# Nanobody design against an integron gene cassette protein

The target is a bacterial integron gene cassette protein, possibly a single domain of it, and the binder is a 121-residue nanobody.

Target sequence: MTDTPLNPDAVHDRESFIRFVEALIRDREQAENLERDHPEMYRWGGANEWQNGSISSFLDCALAGAEAQDDWGVAQGPSWRDLAVFLFLGKIYE

Starting nanobody: EVQLVESGGGLVQPGGSLRLSCAASGSGFIPLATAWYRQAPGKGRELVAGIKHRRGTYYADSVKGRFTISRDNAKNTLYLQMNSLRPEDTAVYYCAFRIFNLETATVELYWGQGTLVTVSS

Predicted complex (target, then binder):
């Protein structure tokens, strides 16, 4: 499970969503370790391209990323892919 | 596909001002972060200023107080206002857009072609 780049586009069911979230957790943990060990290197941006290091900023940016999509939630509830993209944008949206 | 169109470069005397623009066109993407870089003759490309969509602006020490980056999100256009220009600001200026591609769920980096700024008396 270190074959990651994170790939929300590959998420299509419960099993792939769980695997994606597990990979996202490991990615955040690795980034936290790097940021702790090398604070000057990451003073302007998080390790592993993490843009949001607090829970509130992660949630704020996941929501902002969803609202930037014209068709988000228009038809009915989100697909598994939509959930993965929501979380991924919490990581990378600035 | 995203296309970047840069404008605003030119020749200006020391102490003068220029405003650079970079308009991104295309659909199916969310802009994530945008920045201006520059490359002086014989030197590597360096960051000048950047803007994060929700996290504010940052500047190289050499331009702080003289340059102002701004962004019009409705037009997907990035600006750099350059005041109090000096000969050492002479360079080709490039805009860069990091975007999220909604179709592929990937982060992509796009560069403009560059616009020359010459500061000379």
């Amino acid at each position: 499970m270190t074959d990651t780049p994170l790939n929300p586009d590959a998420v299509h069911d419960r099993e792939s969503f769980i695997r994606f979230v597990e990979a996202l957790i490991r990615d955040r943990e690795q980034a936290e370790n790097l940021e702790r060990d090398h604070p000057e290197m990451y003073r302007w941006g998080g390790a592993n391209e993490w843009q949001n290091g607090s829970i509130s900023s992660f949630l704020d940016c996941a929501l902002a990323g969803a609202e930037a999509q014209d068709d988000w939630g228009v038809a009915q509830g989100p697909s598994w892919r939509d959930l993965a993209v929501f979380l991924f944008l919490g990581k990378i949206y600035e | 596909e995203v296309q970047l169109v840069e404008s605003g470069g030119g020749l200006v005397q020391p102490g003068g001002s220029l405003r650079l623009s970079c308009a991104a066109s295309g659909s199916g993407f969310i802009p994530l972060a945008t920045a201006w870089y520059r490359q002086a003759p014989g030197k590597g490309r360096e960051l000048v200023a950047g803007i994060k969509h929700r996290r504010g602006t940052y500047y190289a020490d050499s331009v702080k107080g003289r340059f102002t980056i701004s962004r019009d999100n409705a037009k997907n256009t990035l600006y750099l206002q350059m005041n109090s220009l000096r000969p050492e600001d002479t360079a080709v200026y490039y805009c860069a857009f990091r975007i999220f591609n909604l179709e592929t769920a990937t982060v992509e980096l796009y560069w403009g072609q560059g616009t020359l700024v010459t500061v000379s008396s």

The target site combines helical residues, including D60, A68, V85, F88, L89 and I92, with loop residues such as P8, W44, E49, Y93 and E94. Numbering is sequential along each chain, not by an antibody scheme. Structures and outcomes alike are computed, so each verdict rests on prediction, not an assay. Every round is compared with the working design, the best so far.

## Round 1: P31D/R54L/F100I

Binder P31 grazes target Y93, R54 forms a salt bridge with target D60, and F100 lies against target V85, F88, L89 and I92. The swaps are expected to hurt. The pose shifts, L54 loses the salt bridge, and I100 reaches only I92. Either loss could contribute.

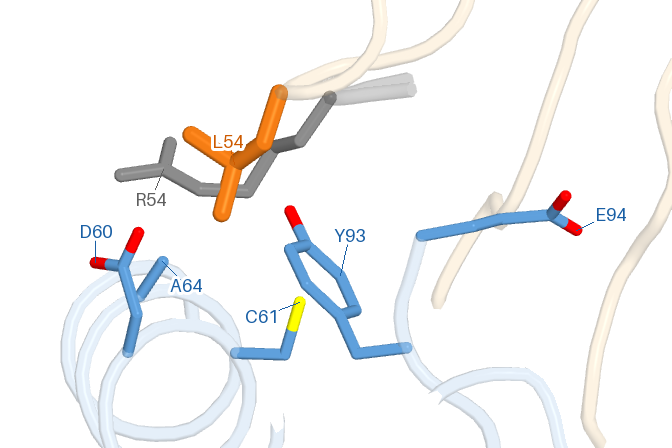
R54L near target D60, C61, A64, Y93 and E94, with the old side chain gray, the new one orange and target residues blue. Throughout, dashed lines are the polar contacts of just the one model drawn; the discussion ignores those that don't recur across predictions.

## Round 2: L32D/R54Y/L102Q

Binder L32 rests on target I92 and Y93, R54 pairs with target D60, and L102 touches target Q69. This set is computed to be strongly unfavorable. No reliable pose emerges; placing aspartate against nonpolar surface is one plausible cost.

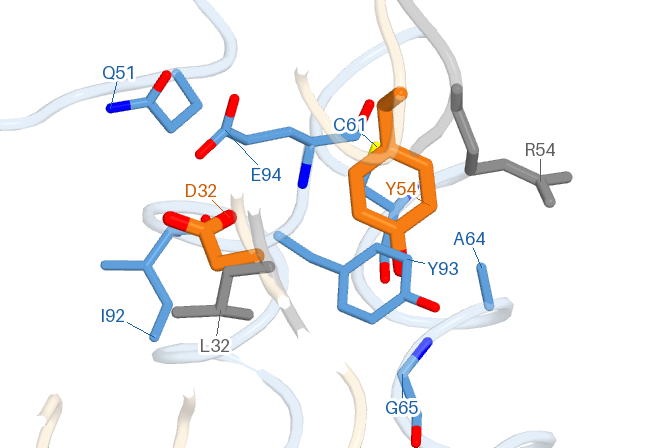
R54Y and L32D, laid onto the earlier design's pose, near target C61, A64, I92, Y93 and E94.

## Round 3: R98Y

Binder R98, in CDR3, forms salt bridges with target E49 and E94. Tyrosine here is expected to hurt. It makes no lasting target contact, suggesting that this acidic spot needs a positive partner.

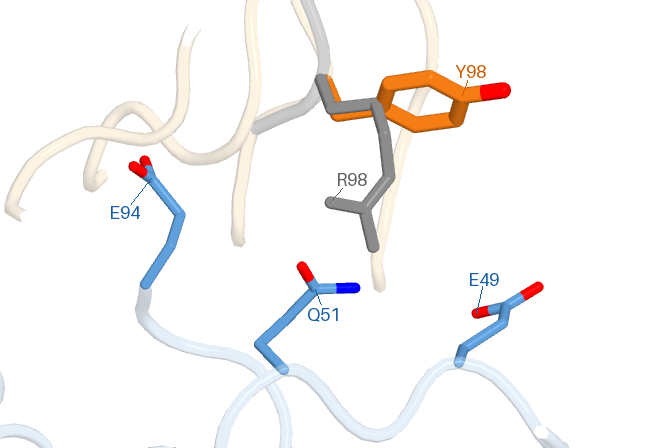
R98Y near target E49, Q51 and E94.

## Round 4: H53T/R54N/R55G

In CDR2, H53 hydrogen-bonds to target Y93, R54 pairs with target D60, and R55 hydrogen-bonds to target N52 and S57. The computed effect is about neutral, so the swaps are not kept. G55 loses contact, while T53 and N54 bond to the target's E94 backbone, perhaps offsetting the losses.

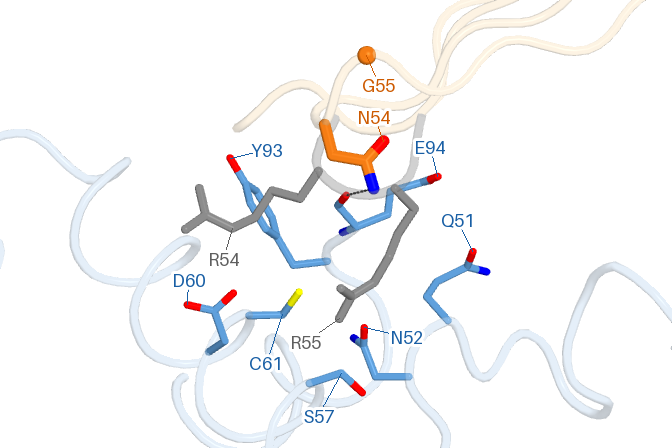
R54N and R55G near target N52, S57, D60, Y93 and E94.

## Round 5: P31S/R98Q/A105G

Binder P31 skims target Y93, R98 pairs with target E49 and E94, and A105 sits on target P8 and D9. Together the swaps are expected to hurt badly. The pose becomes uncertain. Losing the R98 charge is a likely contributor, given round 3.

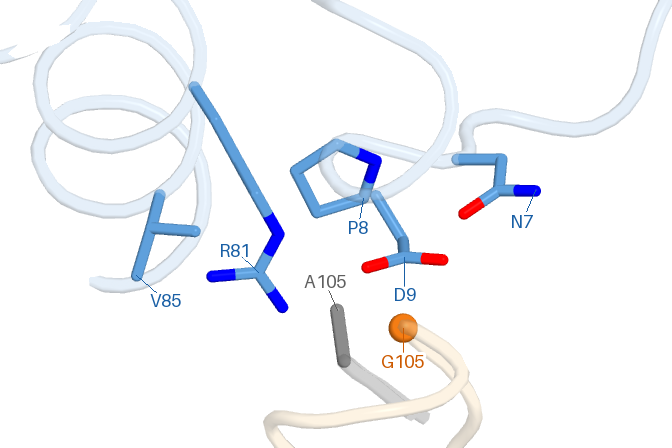
A105G near target P8, D9, R81 and V85.

## Round 6: R54F/R98N/A105W

Binder R54 and R98 supply the salt bridges to target D60, E49 and E94, and A105 meets target P8 and D9. The variant is computed to be unfavorable. Without a dependable pose, lost charges cannot be separated from possible crowding by tryptophan.

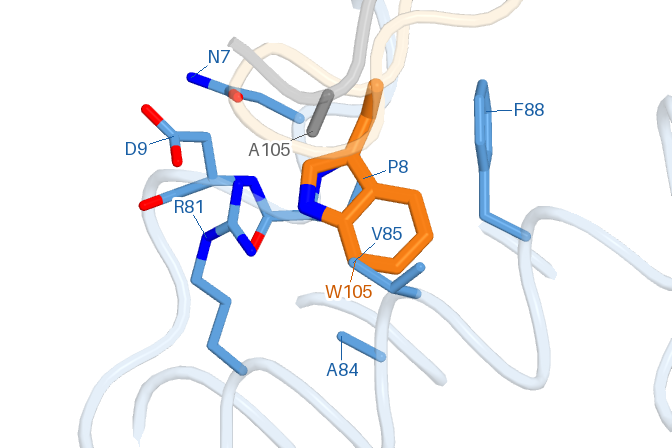
A105W, laid onto the earlier design's pose, near target P8, D9, R81, V85 and F88.

## Round 7: F100W

Binder F100 covers the hydrophobic patch of target V85, F88, L89 and I92. Enlarging the ring is expected to hurt greatly. No trustworthy pose results, possibly because the indole does not fit where the phenyl ring does.

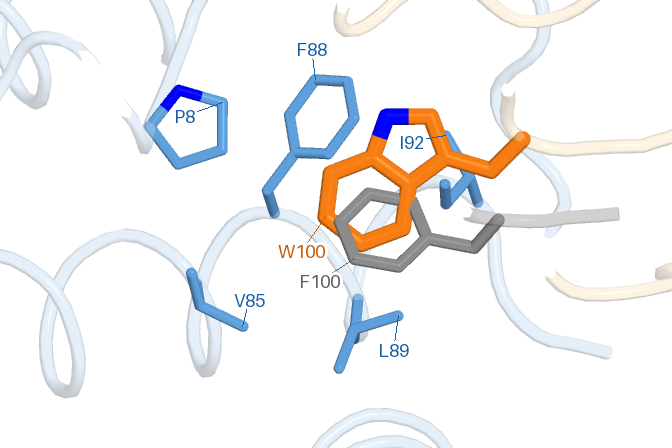
F100W near target V85, F88, L89 and I92.

## Round 8: L32V

Binder L32, in CDR1, leans on target I92 and Y93. Valine is computed to be favorable and enters the working design. It keeps both contacts and adds a backbone hydrogen bond with target E94, while binder I30 gains target G65 and L89. The shorter side chain probably lets the loop settle closer.

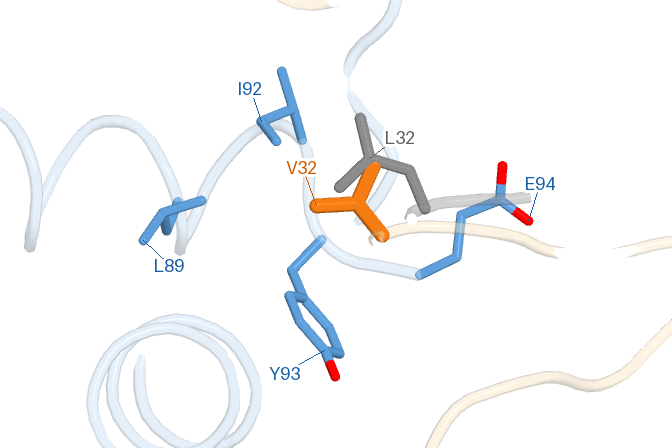
L32V near target L89, I92, Y93 and E94.

## Round 9: I30P/H53K/F100I

Binder I30 touches target G65, A68, Q69 and L89; H53 hydrogen-bonds to target D60; and F100 covers target V85, F88 and L89. A strongly unfavorable result is computed. The pose moves, P30 disengages, K53 lacks the D60 bond, and I100 slides to target I92 and Y93. Weakening both hydrophobic anchors may explain it.

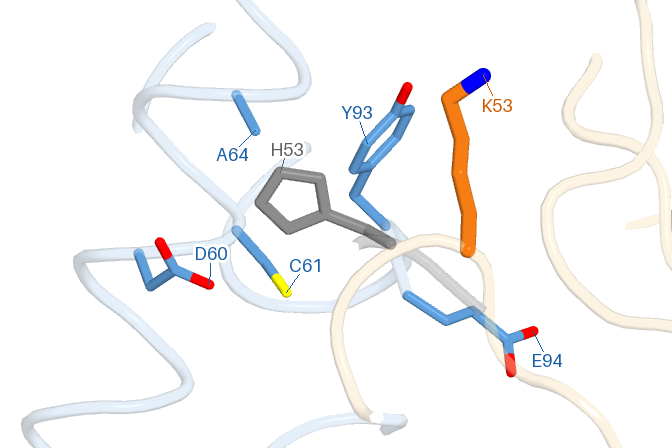
H53K near target D60, C61, A64, Y93 and E94.

## Round 10: R55K/R98Q/L102M

Binder R55 now only brushes target S57, R98 pairs with target E94, and L102 touches target Q69 while its backbone bonds to target R81. The combination is expected to hurt severely. No pose is well defined. Neutralizing position 98 is again suspect, though not isolated here.

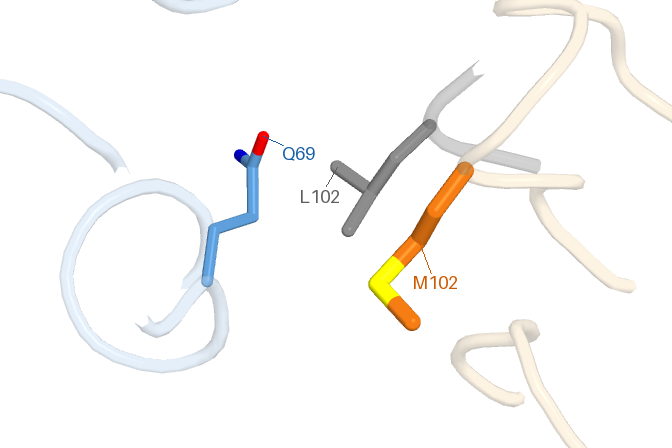
L102M near target Q69.

## Round 11: A33G/R54E/I99V

Binder A33 rests on target E94, R54 pairs with target D60, and I99 has no stable target contact. These swaps are expected to help, and all join the working design. G33 barely reaches E94, V99 stays out of contact, and binder K52 gains a hydrogen bond to target Q51. E54 sits near the like-charged D60, so the contacts do not readily explain the gain.

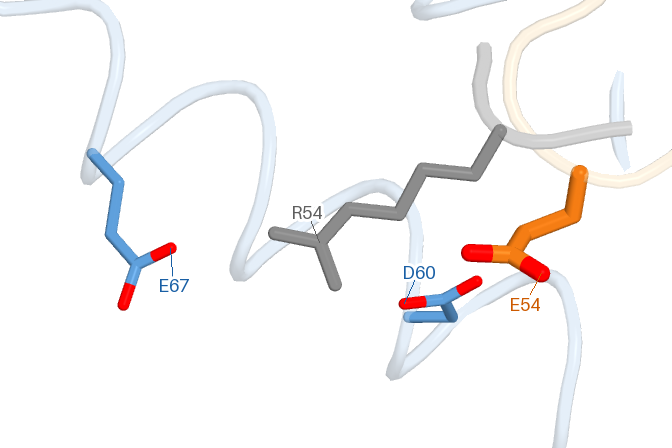
R54E near target D60 and E67.

## Round 12: Y58K

Binder Y58 lies against target W44. The swap is computed to make little difference and is set aside. Both K58 and binder L47 lose touch with W44, suggesting that this packing matters little here.

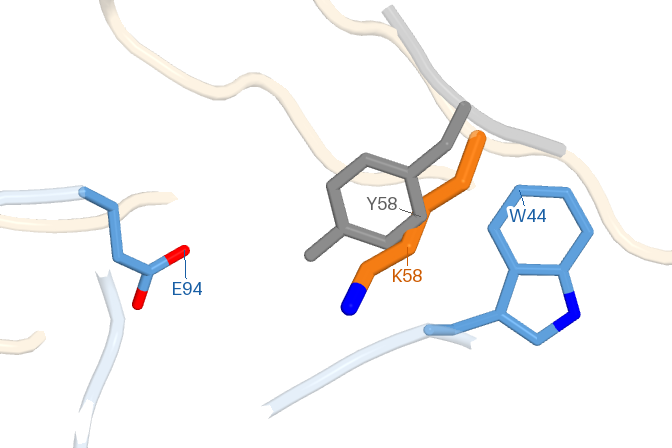
Y58K near target W44 and E94.

## Round 13: I30E/V32L/Y59F

Binder I30 spans target G65, A68, Q69 and L89; V32 meets target I92, Y93 and the E94 backbone; and Y59 grazes target W44. The set is computed to be highly unfavorable. E30 retains only A68, L32 loses the backbone bond, and F59 still grazes W44. A charge on the largely nonpolar patch and the longer leucine may both cost.

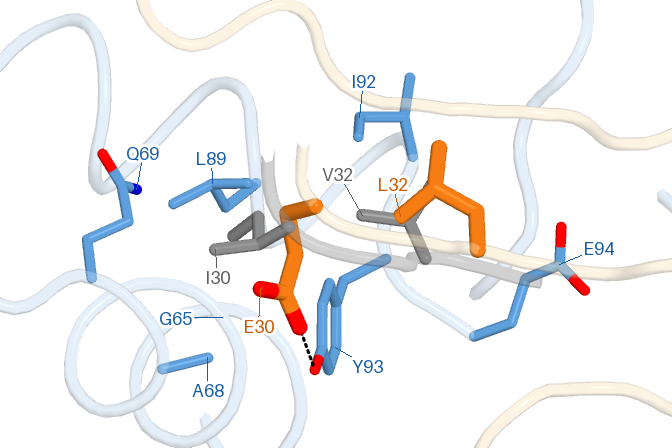
V32L and I30E near target G65, A68, Q69, L89, I92, Y93 and E94.

## Round 14: P31V/H53T/Y58K

Binder P31 barely meets target Y93; H53 touches target C61, A64 and Y93; and Y58 lies on target W44. The computed outcome is favorable, and all three carry forward. V31 remains peripheral, K58 touches W44, and T53 adds a hydrogen bond to the target's E94 backbone. Binder E54 leaves D60 and engages target N52 and G53. That rearrangement may underlie the gain, but no single swap can be credited.

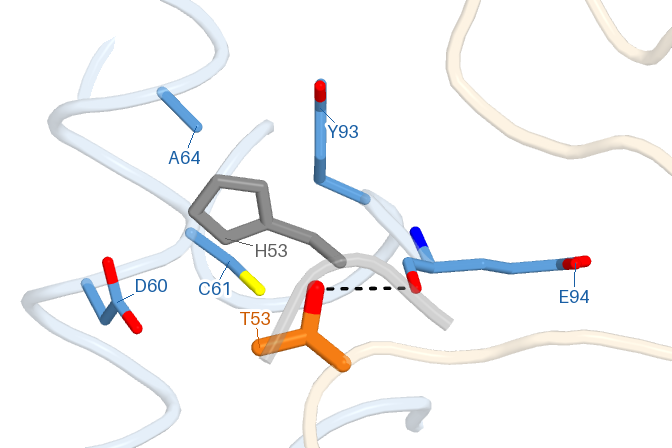
H53T near target D60, C61, A64, Y93 and E94.

## Round 15: V32L/T53F/E54R

Binder V32 touches target I92 and Y93, T53 bonds to the target's E94 backbone, and E54 hydrogen-bonds to target G53, S54 and S57. This trio is expected to hurt. L32 keeps the valine's contacts, F53 loses threonine's extra bond, and R54 returns to target D60. The salt bridge apparently does not repay the lost hydrogen bonds.

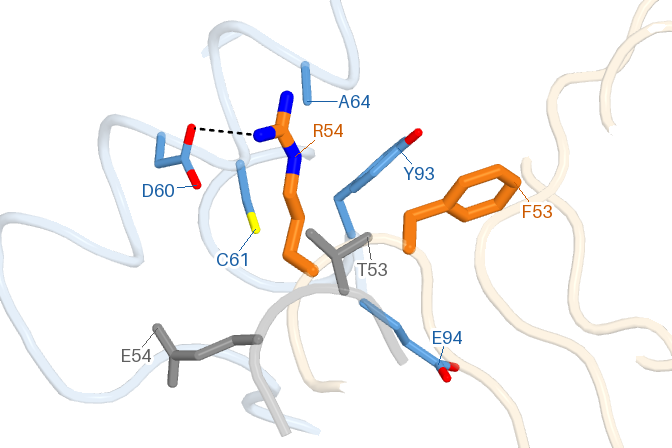
E54R and T53F, with the old binder laid onto the new pose, near target D60, C61, A64, Y93 and E94.

## Round 16: G33A/E54K/K58Y

Binder G33 skims target E94, E54 bonds to target G53, S54 and S57, and K58 touches target W44. The changes are computed to be very unfavorable. A33 and Y58 make no steady contact, K54 pairs with target D60, and binder V32 loses its E94 backbone bond. Again, a salt bridge seems a poor trade for the hydrogen bonds.

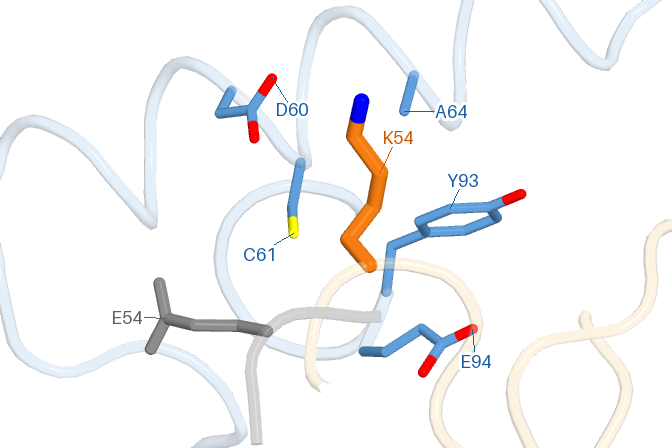
E54K, with the old binder laid onto the new pose, near target D60, C61, A64, Y93 and E94.

## Round 17: V32F

Binder V32 sits on target I92 and Y93 and shares a backbone bond with target E94. Phenylalanine is expected to hurt substantially. It touches all three, but that bond disappears, as does the extra bond from binder T53 to E94. Its bulk probably holds the two backbones apart.

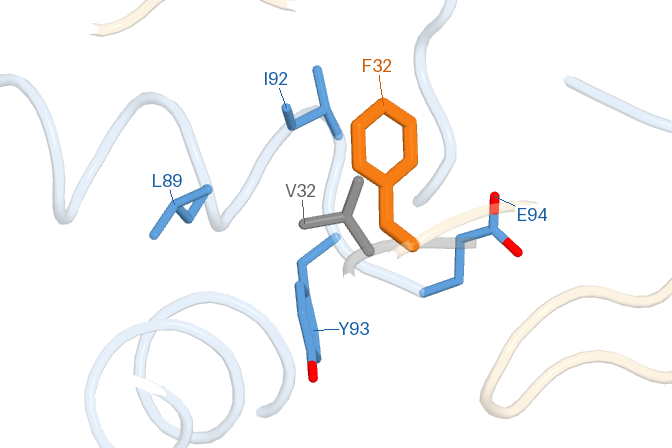
V32F near target L89, I92, Y93 and E94.

## The resulting design

The best design comes from round 14 and carries P31V/L32V/A33G/H53T/R54E/Y58K/I99V. It is computed to be far more favorable than the start, with a confidently predicted interface.

Final nanobody: EVQLVESGGGLVQPGGSLRLSCAASGSGFIVVGTAWYRQAPGKGRELVAGIKTERGTKYADSVKGRFTISRDNAKNTLYLQMNSLRPEDTAVYYCAFRVFNLETATVELYWGQGTLVTVSS

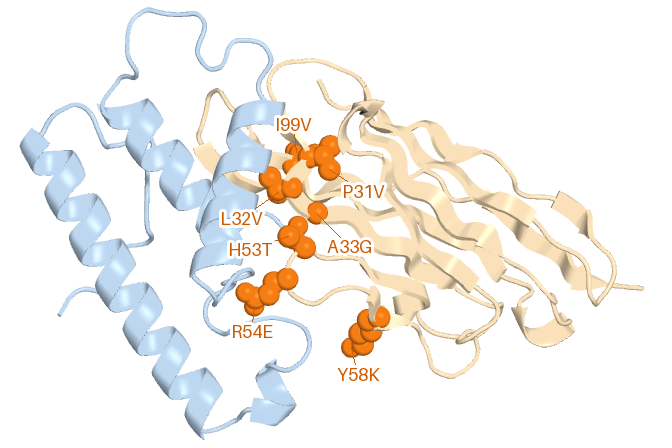
The whole final complex, with the target pale blue, the binder pale orange and side chains that differ from the start as orange spheres.

## What this target wants

The predictions favor a binder that closely surrounds target E94. Binder V32, T53 and framework R71 bond to its backbone, while R98 pairs with its charge. Position 32 is best small and hydrophobic, and position 98 positive.

They also favor hydrophobic anchors: binder F100 on target V85, F88 and L89, and binder I30 on target G65, A68, Q69 and L89. In CDR2, the preferred combination has polar T53 and E54, the latter bonding to target G53, S54 and S57, although neither swap was tested alone.

Single swaps argue against bulk at binder position 32, tryptophan at 100 and tyrosine at 98. Combined swaps also caution against other neutral residues at 98, isoleucine at 100, proline or glutamate at 30, and restoring a positive charge at 54 just to reach target D60.